# Antibody side chains against a Streptomyces STAS domain

How does an antibody grip a surface built mostly from loops, where exposed backbone and charged groups lie beside hydrophobic side chains? Burying a polar group costs it its water, so the binder must supply a partner as well as a fit. This site on a STAS domain-containing protein from Streptomyces poses that problem. All structures and binding outcomes here are computed, not measured.

Target sequence: MSLDWQYATHRDVVVVTLTGHLGGEALACFVGAIAWVQARSTGPVLLDVTGLISWSTEGEAAVLDAARLLGTQPLALCGISDLPTRAIAANGPNPLSIYPDLDTALDALIPQG

Starting antibody Fv: VH: QVQLQESGPGLVKPSETLSLTCTVSGFSVSGAFWHWVRQAPGKGLEWLGVIRRSGKTLYNTPFTSRLTISVDTSKNQFSLKLSSVTAADTAVYYCARARRSTFDHWGQGTLVTVSS VL: EIVLTQSPDFQSVTPKEKVTITCRASQSVYDDLHWYQQKPDQSPKLLIKHASTLESGIPSRFSGSGSGTDFTLTINSLEAEDAATYYCQQNSFMPFTFGQGTKLEIK

This is the structural model for those sequences.
């Protein structure tokens, strides 16, 4: 398949790392990955898309919709600088938190204590 | 200012390996996504595959067993090897840079003929 | 895989006329459809990205429209230098695919 995903847990944060192309038939794989993570965690979820070659318009939309699928779990996103963004607002509100990179995102998401 | 230039043998025998190199100038090969696209004489364009900044690759399905794309950061180049070639592999081969998911820079193309 | 079917395959056109080229996808590719121009003996050149966004440096006589399965490239006042083959390309689905091309010639 054109999309691969991996996960790792950093304290309460689940980092989902995507590589390949997020679009077309791979969207079902992505939705399944989110469902799998939601079933096994209660803390924030961070999508690291630094390794994506590209995403389709529907792929971007699926990422934004993942915030809804996760319910009360916060969703964060990093690594989008090389991707086309149509639905993600550059200066406006988004349904998820956006960070420039993984380290910045983890610093913001990891609980004190 | 970014320029891409394909190089390699123009004639390859059937069953052998087609090997091409794309030399990148004006931009680091580490900083983008690099594609190979080919065009058989008088035909349309066919996407072959891509190598991304981590060195990982995705290939068009018919080529997954025969195609290898690699990058050499010390020479600022990326390369294509296509094994077990036949006459159907005769084409102009282009290297291309992708940014924001589109091919914004292309090499000049190099014709490779597969013939005995 | 997504098949992109362009129409027409070939068109002979008088300068200054409006030219319309269509691209039809075998299933929805949303706005993930791009247009390239290839002049004789040259490499392709990006014209339109994401259905309707003109690439920097491309003349404003070129425009694109459509979404889903039906897309159009328009040249509002054809210039002699526009004689070329035009390709649509989708990257909504892997593998990425191109249309078969539309060749424009000047009468």

Numbering is sequential along each chain. Heavy-chain and light-chain residues belong to the binder, and the baseline is the best design so far.

## Trial 1

Problem: How does light-chain D32S affect affinity?

Solution: Predicted affinity falls sharply. In CDR-L1, Asp32 rests against target Ser56 and Thr57, hydrogen-bonding to the backbone and side chain of Thr57 where a helix begins. Serine is shorter and uncharged, and probably cannot replace those bonds, though the variant has no reliable bound model.

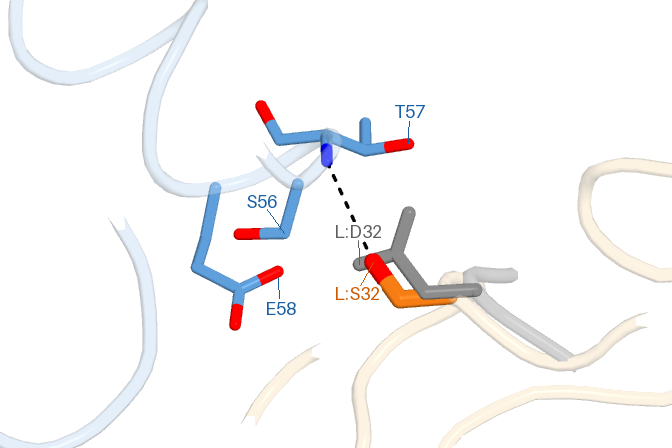
Light-chain D32S near target Ser56, Thr57 and Glu58, with the old side chain gray, the new one orange and target residues blue. Each close-up shows one of several predicted models, with close polar atoms joined by dashes; only those that persist from model to model count as bonds in the text.

## Trial 2

Problem: Does heavy-chain S101N + light-chain D31N bind more tightly than the baseline?

Solution: No; predicted binding is weaker. Heavy-chain Ser101 in CDR-H3 touches target Pro84. Light-chain Asp31 in CDR-L1 hydrogen-bonds to target Thr57 and forms a salt bridge with Arg86. Neutral asparagine would forfeit that charge pairing, but the variant's pose is uncertain and neither mutation is tested alone.

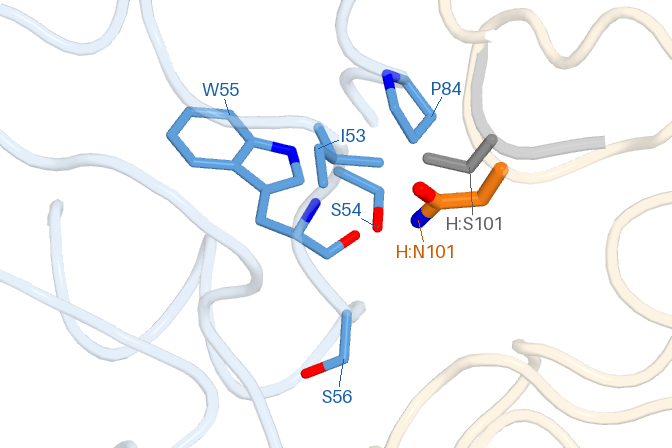
Heavy-chain S101N, overlaid on the baseline pose, near target Ile53, Ser54 and Pro84.

## Trial 3

Problem: After light-chain S92H, how well does the antibody bind?

Solution: It is predicted to bind far less well. Ser92 in CDR-L3 uses its backbone to hydrogen-bond with target His21 and Gly24. Histidine has the same backbone, so its larger ring may crowd this close approach. No dependable pose is available to check that.

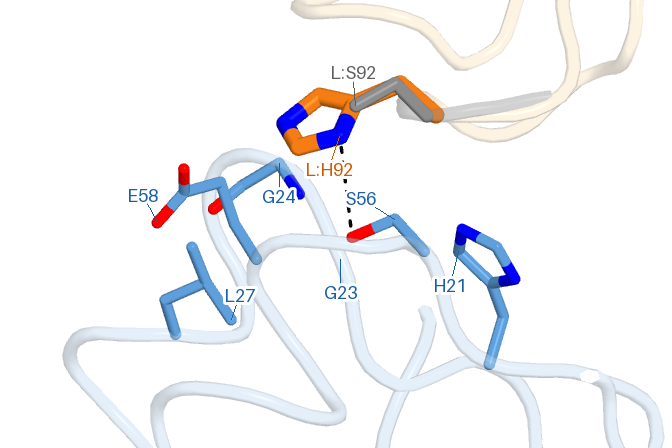
Light-chain S92H near target His21, Gly24 and Glu58.

## Trial 4

Problem: Suppose heavy-chain A98F + R100M were present. Would the antibody be a poorer binder?

Solution: No, a better one by prediction, and both CDR-H3 mutations enter the baseline. Ala98 makes no steady contact, whereas Phe98 reaches target Ile53 and Ser54. Met100 keeps arginine's backbone hydrogen bond to target Asp82 and also lies against Asp82 and Leu83. Added packing plausibly helps, but this trial cannot divide the credit.

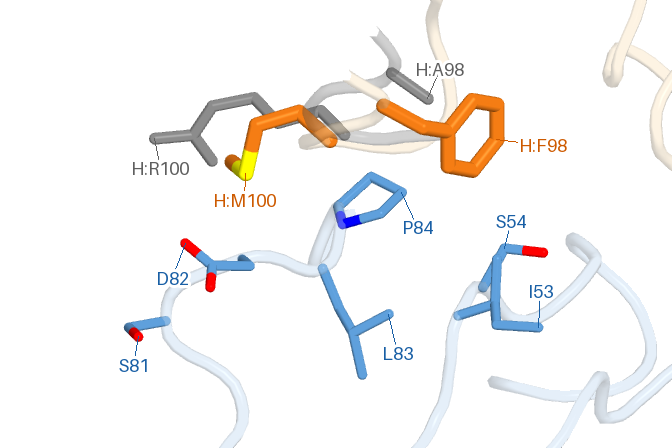
Heavy-chain A98F + R100M near target Ile53, Ser54, Asp82 and Leu83.

## Trial 5

Problem: What effect does light-chain H50F have on affinity?

Solution: Computed affinity rises greatly, and the mutation is kept. Both rings at this CDR-L2 position sit against target Pro84 and Arg86, so the contacts alone do not explain the gain. Phenylalanine is less polar and may better suit the proline ring and the hydrocarbon stretch of arginine.

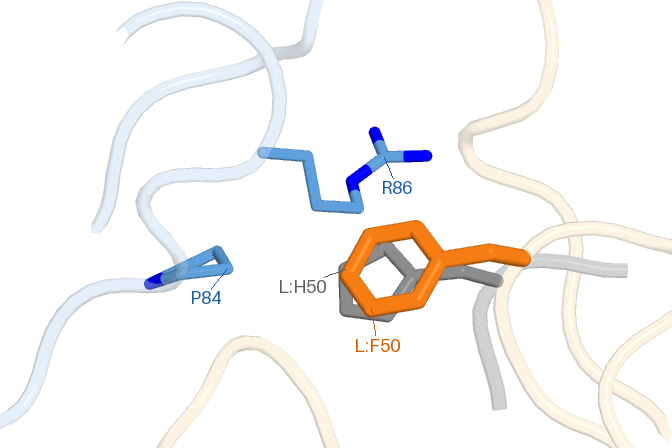
Light-chain H50F beside target Pro84 and Arg86.

## Trial 6

Problem: Does heavy-chain L58K + light-chain D32Q tighten binding relative to the baseline?

Solution: No; modelled binding is much weaker. Heavy-chain Leu58 in CDR-H2 contacts target Gly20 and Ile53, and lysine would bring charge to that nonpolar patch. Light-chain Gln32 would put a longer, neutral group where aspartate bonds to target Thr57. Either could hurt, and the variant cannot be placed with confidence.

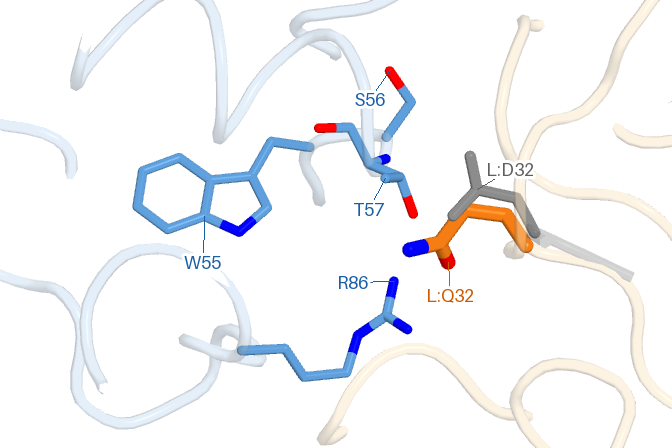
Light-chain D32Q, overlaid on the baseline pose, near target Ser56, Thr57 and Arg86.

## Trial 7

Problem: How well does the antibody bind after heavy-chain M100R?

Solution: It is expected to bind about as well as before, and Met100 stays. Arginine preserves the backbone bond to target Asp82 and the packing against Asp82 and Leu83. It adds a hydrogen bond to the backbone of Ser81, without evident benefit. This reversal suggests that heavy-chain Phe98 supplies most of the gain in trial 4.

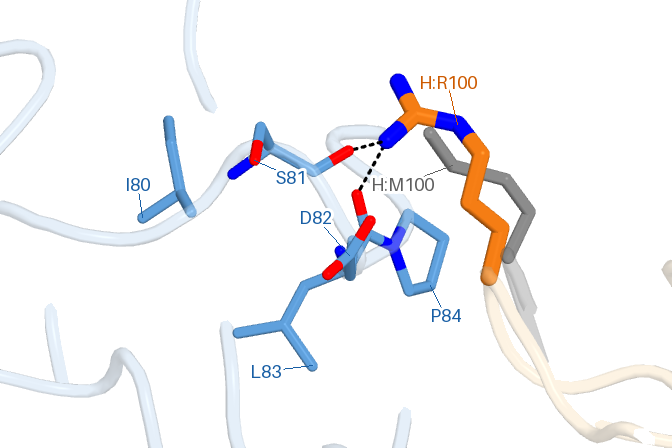
Heavy-chain M100R near target Ser81, Asp82 and Leu83.

## Trial 8

Problem: Suppose the current baseline carried light-chain D32S. Would it be a poorer binder?

Solution: Yes, a far poorer one is predicted. Asp32 still hydrogen-bonds to target Thr57 in the baseline, and serine again yields no trustworthy pose. The added phenylalanines apparently cannot compensate.

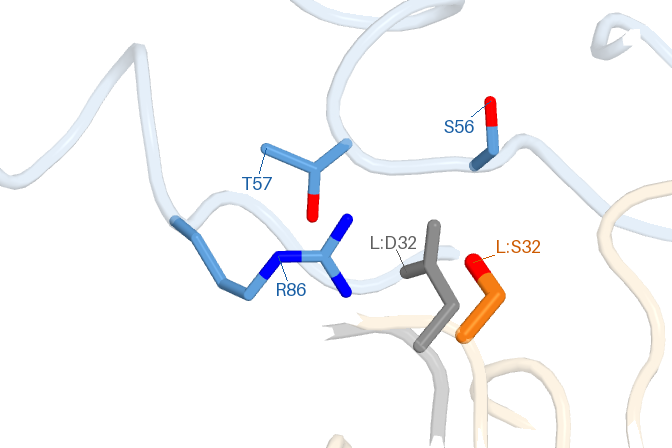
Light-chain D32S beside target Ser56, Thr57 and Arg86.

## Trial 9

Problem: How does heavy-chain R52T change affinity?

Solution: Predicted affinity increases, and the mutation joins the baseline. Arg52 in CDR-H2 hydrogen-bonds to the backbone of target Thr50. The smaller threonine instead nestles against target Ile53, while neighbouring heavy-chain Arg53 takes over the backbone bond. The likely advantage is new packing with the polar contact preserved.

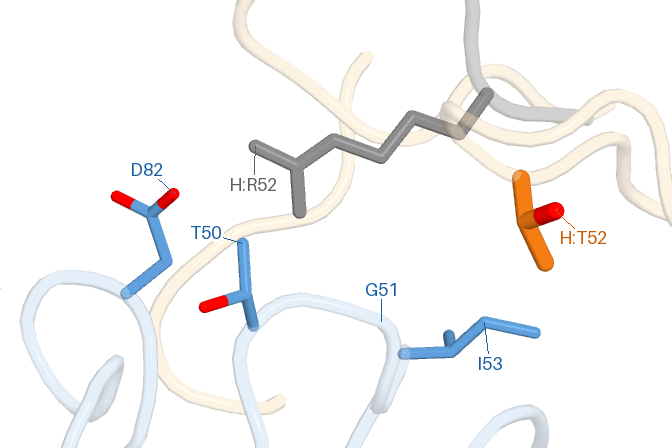
Heavy-chain R52T near target Thr50, Gly51, Ile53 and Asp82.

## Trial 10

Problem: Does the light-chain D32V variant bind more tightly than the baseline?

Solution: No; computed binding is far weaker. Valine's branched hydrocarbon side chain cannot accept hydrogen bonds from target Thr57 as aspartate does. That probably explains the loss, although the bound arrangement is unresolved.

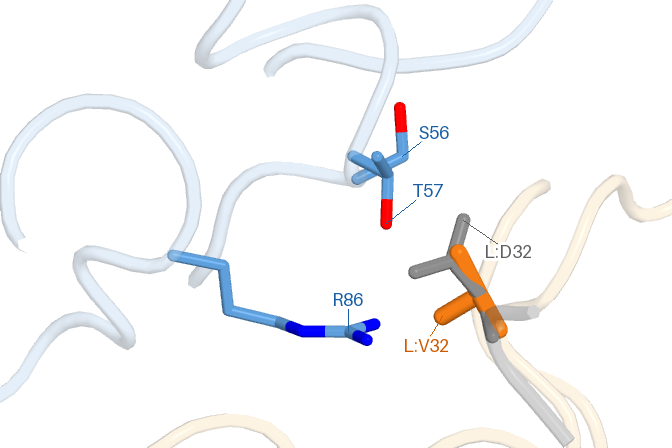
Light-chain D32V beside target Ser56, Thr57 and Arg86.

## Trial 11

Problem: With heavy-chain Thr52 in place, how well does the antibody bind after light-chain D32S?

Solution: Far less well, according to the prediction. Ser32 only grazes target Ser56 and Thr57, and the hydrogen bonds made by Asp32 disappear. Light-chain Tyr30 also loses its bond to target Glu58. Light-chain Ser92 gains bonds to target Gly24 and Glu58, but these seem insufficient to cover the loss.

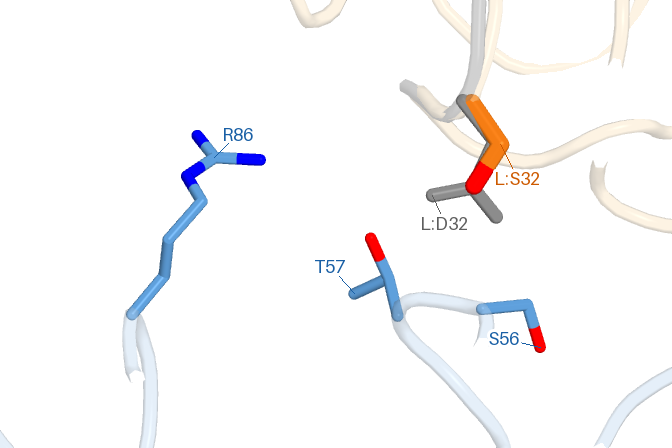
Light-chain D32S near target Ser56, Thr57 and Arg86.

## Trial 12

Problem: Would light-chain D32Y make the antibody a poorer binder?

Solution: Yes, a much poorer one by computation. Tyrosine can hydrogen-bond, but its hydroxyl sits beyond a bulky ring, probably too far out to mimic aspartate at target Thr57. No convincing pose emerges.

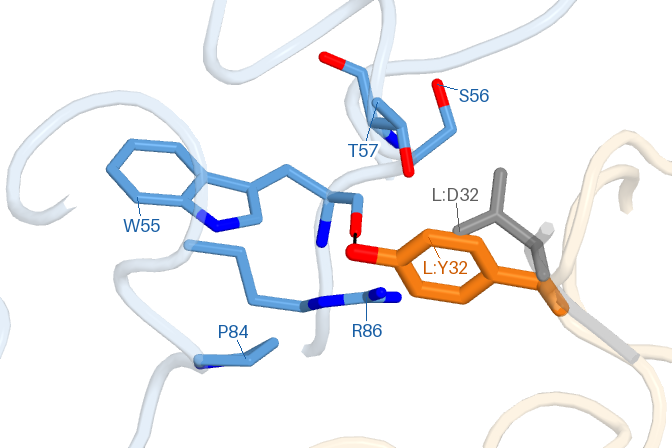
Light-chain D32Y near target Trp55, Ser56, Thr57 and Arg86.

## Trial 13

Problem: What does heavy-chain R99D do to affinity?

Solution: Modelled affinity drops steeply. Arg99 in CDR-H3 forms a salt bridge with target Asp82, whereas Asp99 makes no lasting target contact. Reversing the charge removes an attraction and may add repulsion. A backbone bond gained between light-chain Ser92 and target Gly24 does not rescue the variant.

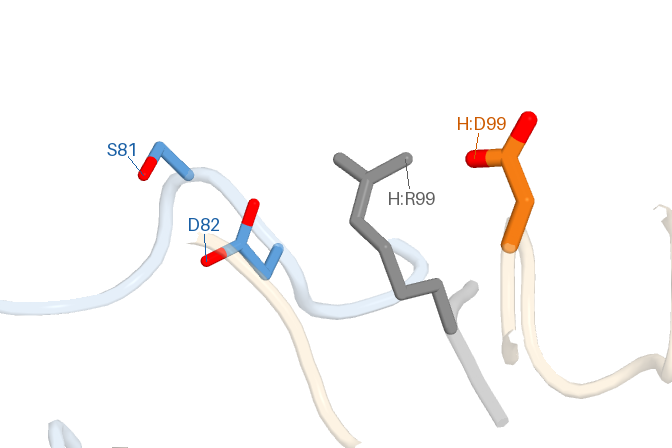
Heavy-chain R99D beside target Ser81 and Asp82.

## Trial 14

Problem: Does light-chain D32Q alone give tighter binding than the baseline?

Solution: No; predicted binding is much weaker. Gln32 still touches target Ser56 but lacks aspartate's bonds to Thr57, and light-chain Tyr30 loses its bond to target Glu58. Together with serine, valine and tyrosine, this suggests that the position needs aspartate's combination of reach and charge.

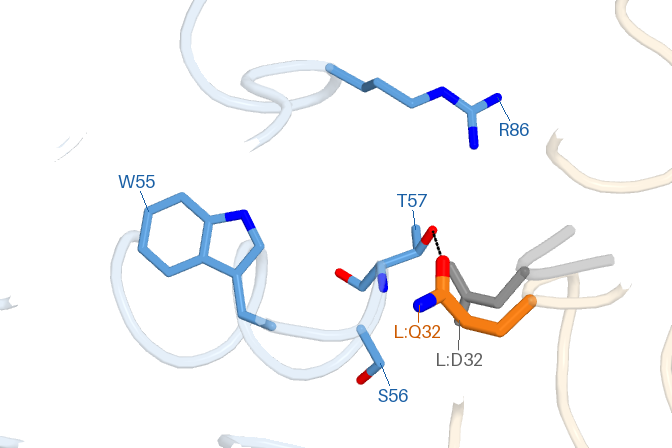
Light-chain D32Q near target Trp55, Ser56, Thr57 and Arg86.

## Trial 15

Problem: After light-chain M94Y, how well does the antibody bind?

Solution: It is expected to bind far less well. Met94 in CDR-L3 fits against target Ser2 and His21, while tyrosine retains only Ser2. Light-chain Phe96 picks up contact with His21, and light-chain Ser92 gains a backbone bond to target Gly24, so the contacts do not fully explain the drop. A rigid ring may fit less well than flexible methionine.

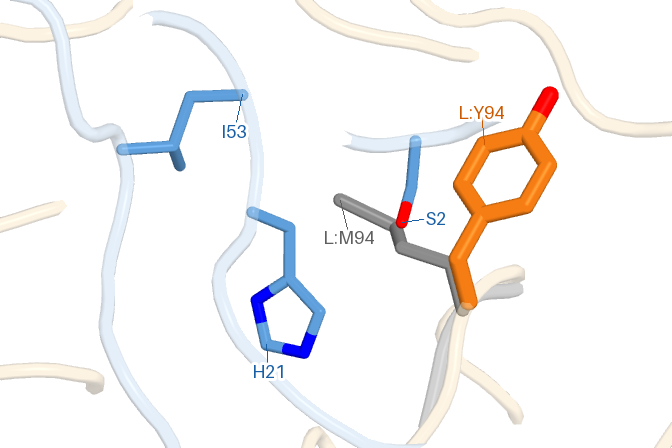
Light-chain M94Y near target Ser2, His21 and Ile53.

## The resulting design

The best design carries heavy-chain R52T + A98F + R100M and light-chain H50F. It is predicted to bind far better than the start, and its interface is modelled with confidence.

Final sequence: VH: QVQLQESGPGLVKPSETLSLTCTVSGFSVSGAFWHWVRQAPGKGLEWLGVITRSGKTLYNTPFTSRLTISVDTSKNQFSLKLSSVTAADTAVYYCARFRMSTFDHWGQGTLVTVSS VL: EIVLTQSPDFQSVTPKEKVTITCRASQSVYDDLHWYQQKPDQSPKLLIKFASTLESGIPSRFSGSGSGTDFTLTINSLEAEDAATYYCQQNSFMPFTFGQGTKLEIK

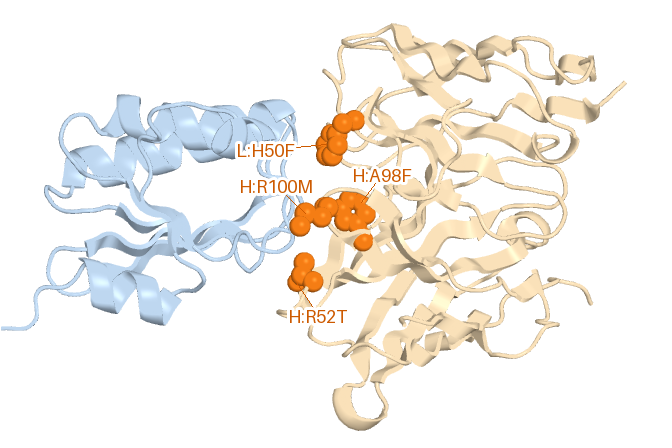
The final complex, with the target pale blue, the binder pale orange and side chains that differ from the start as orange spheres.

## What this target wants

The predictions most consistently favor aspartate at light-chain 32, bonded to target Thr57 at the start of its helix. Beside it, light-chain Tyr30 bonds to target Glu58 and light-chain Asp31 pairs with target Arg86, though neither is tested alone. Target Asp82 favors a positive partner in heavy-chain Arg99.

Around these polar contacts, the predictions favor close packing: light-chain Phe50 against target Pro84 and Arg86, and compact heavy-chain Thr52 and probably aromatic heavy-chain Phe98 against target Ile53. Heavy-chain 100 bonds through its backbone and accepts methionine or arginine.

They argue against replacing light-chain Asp32, placing an acid at heavy-chain 99, or exchanging small light-chain Ser92 and flexible Met94 for bulky rings.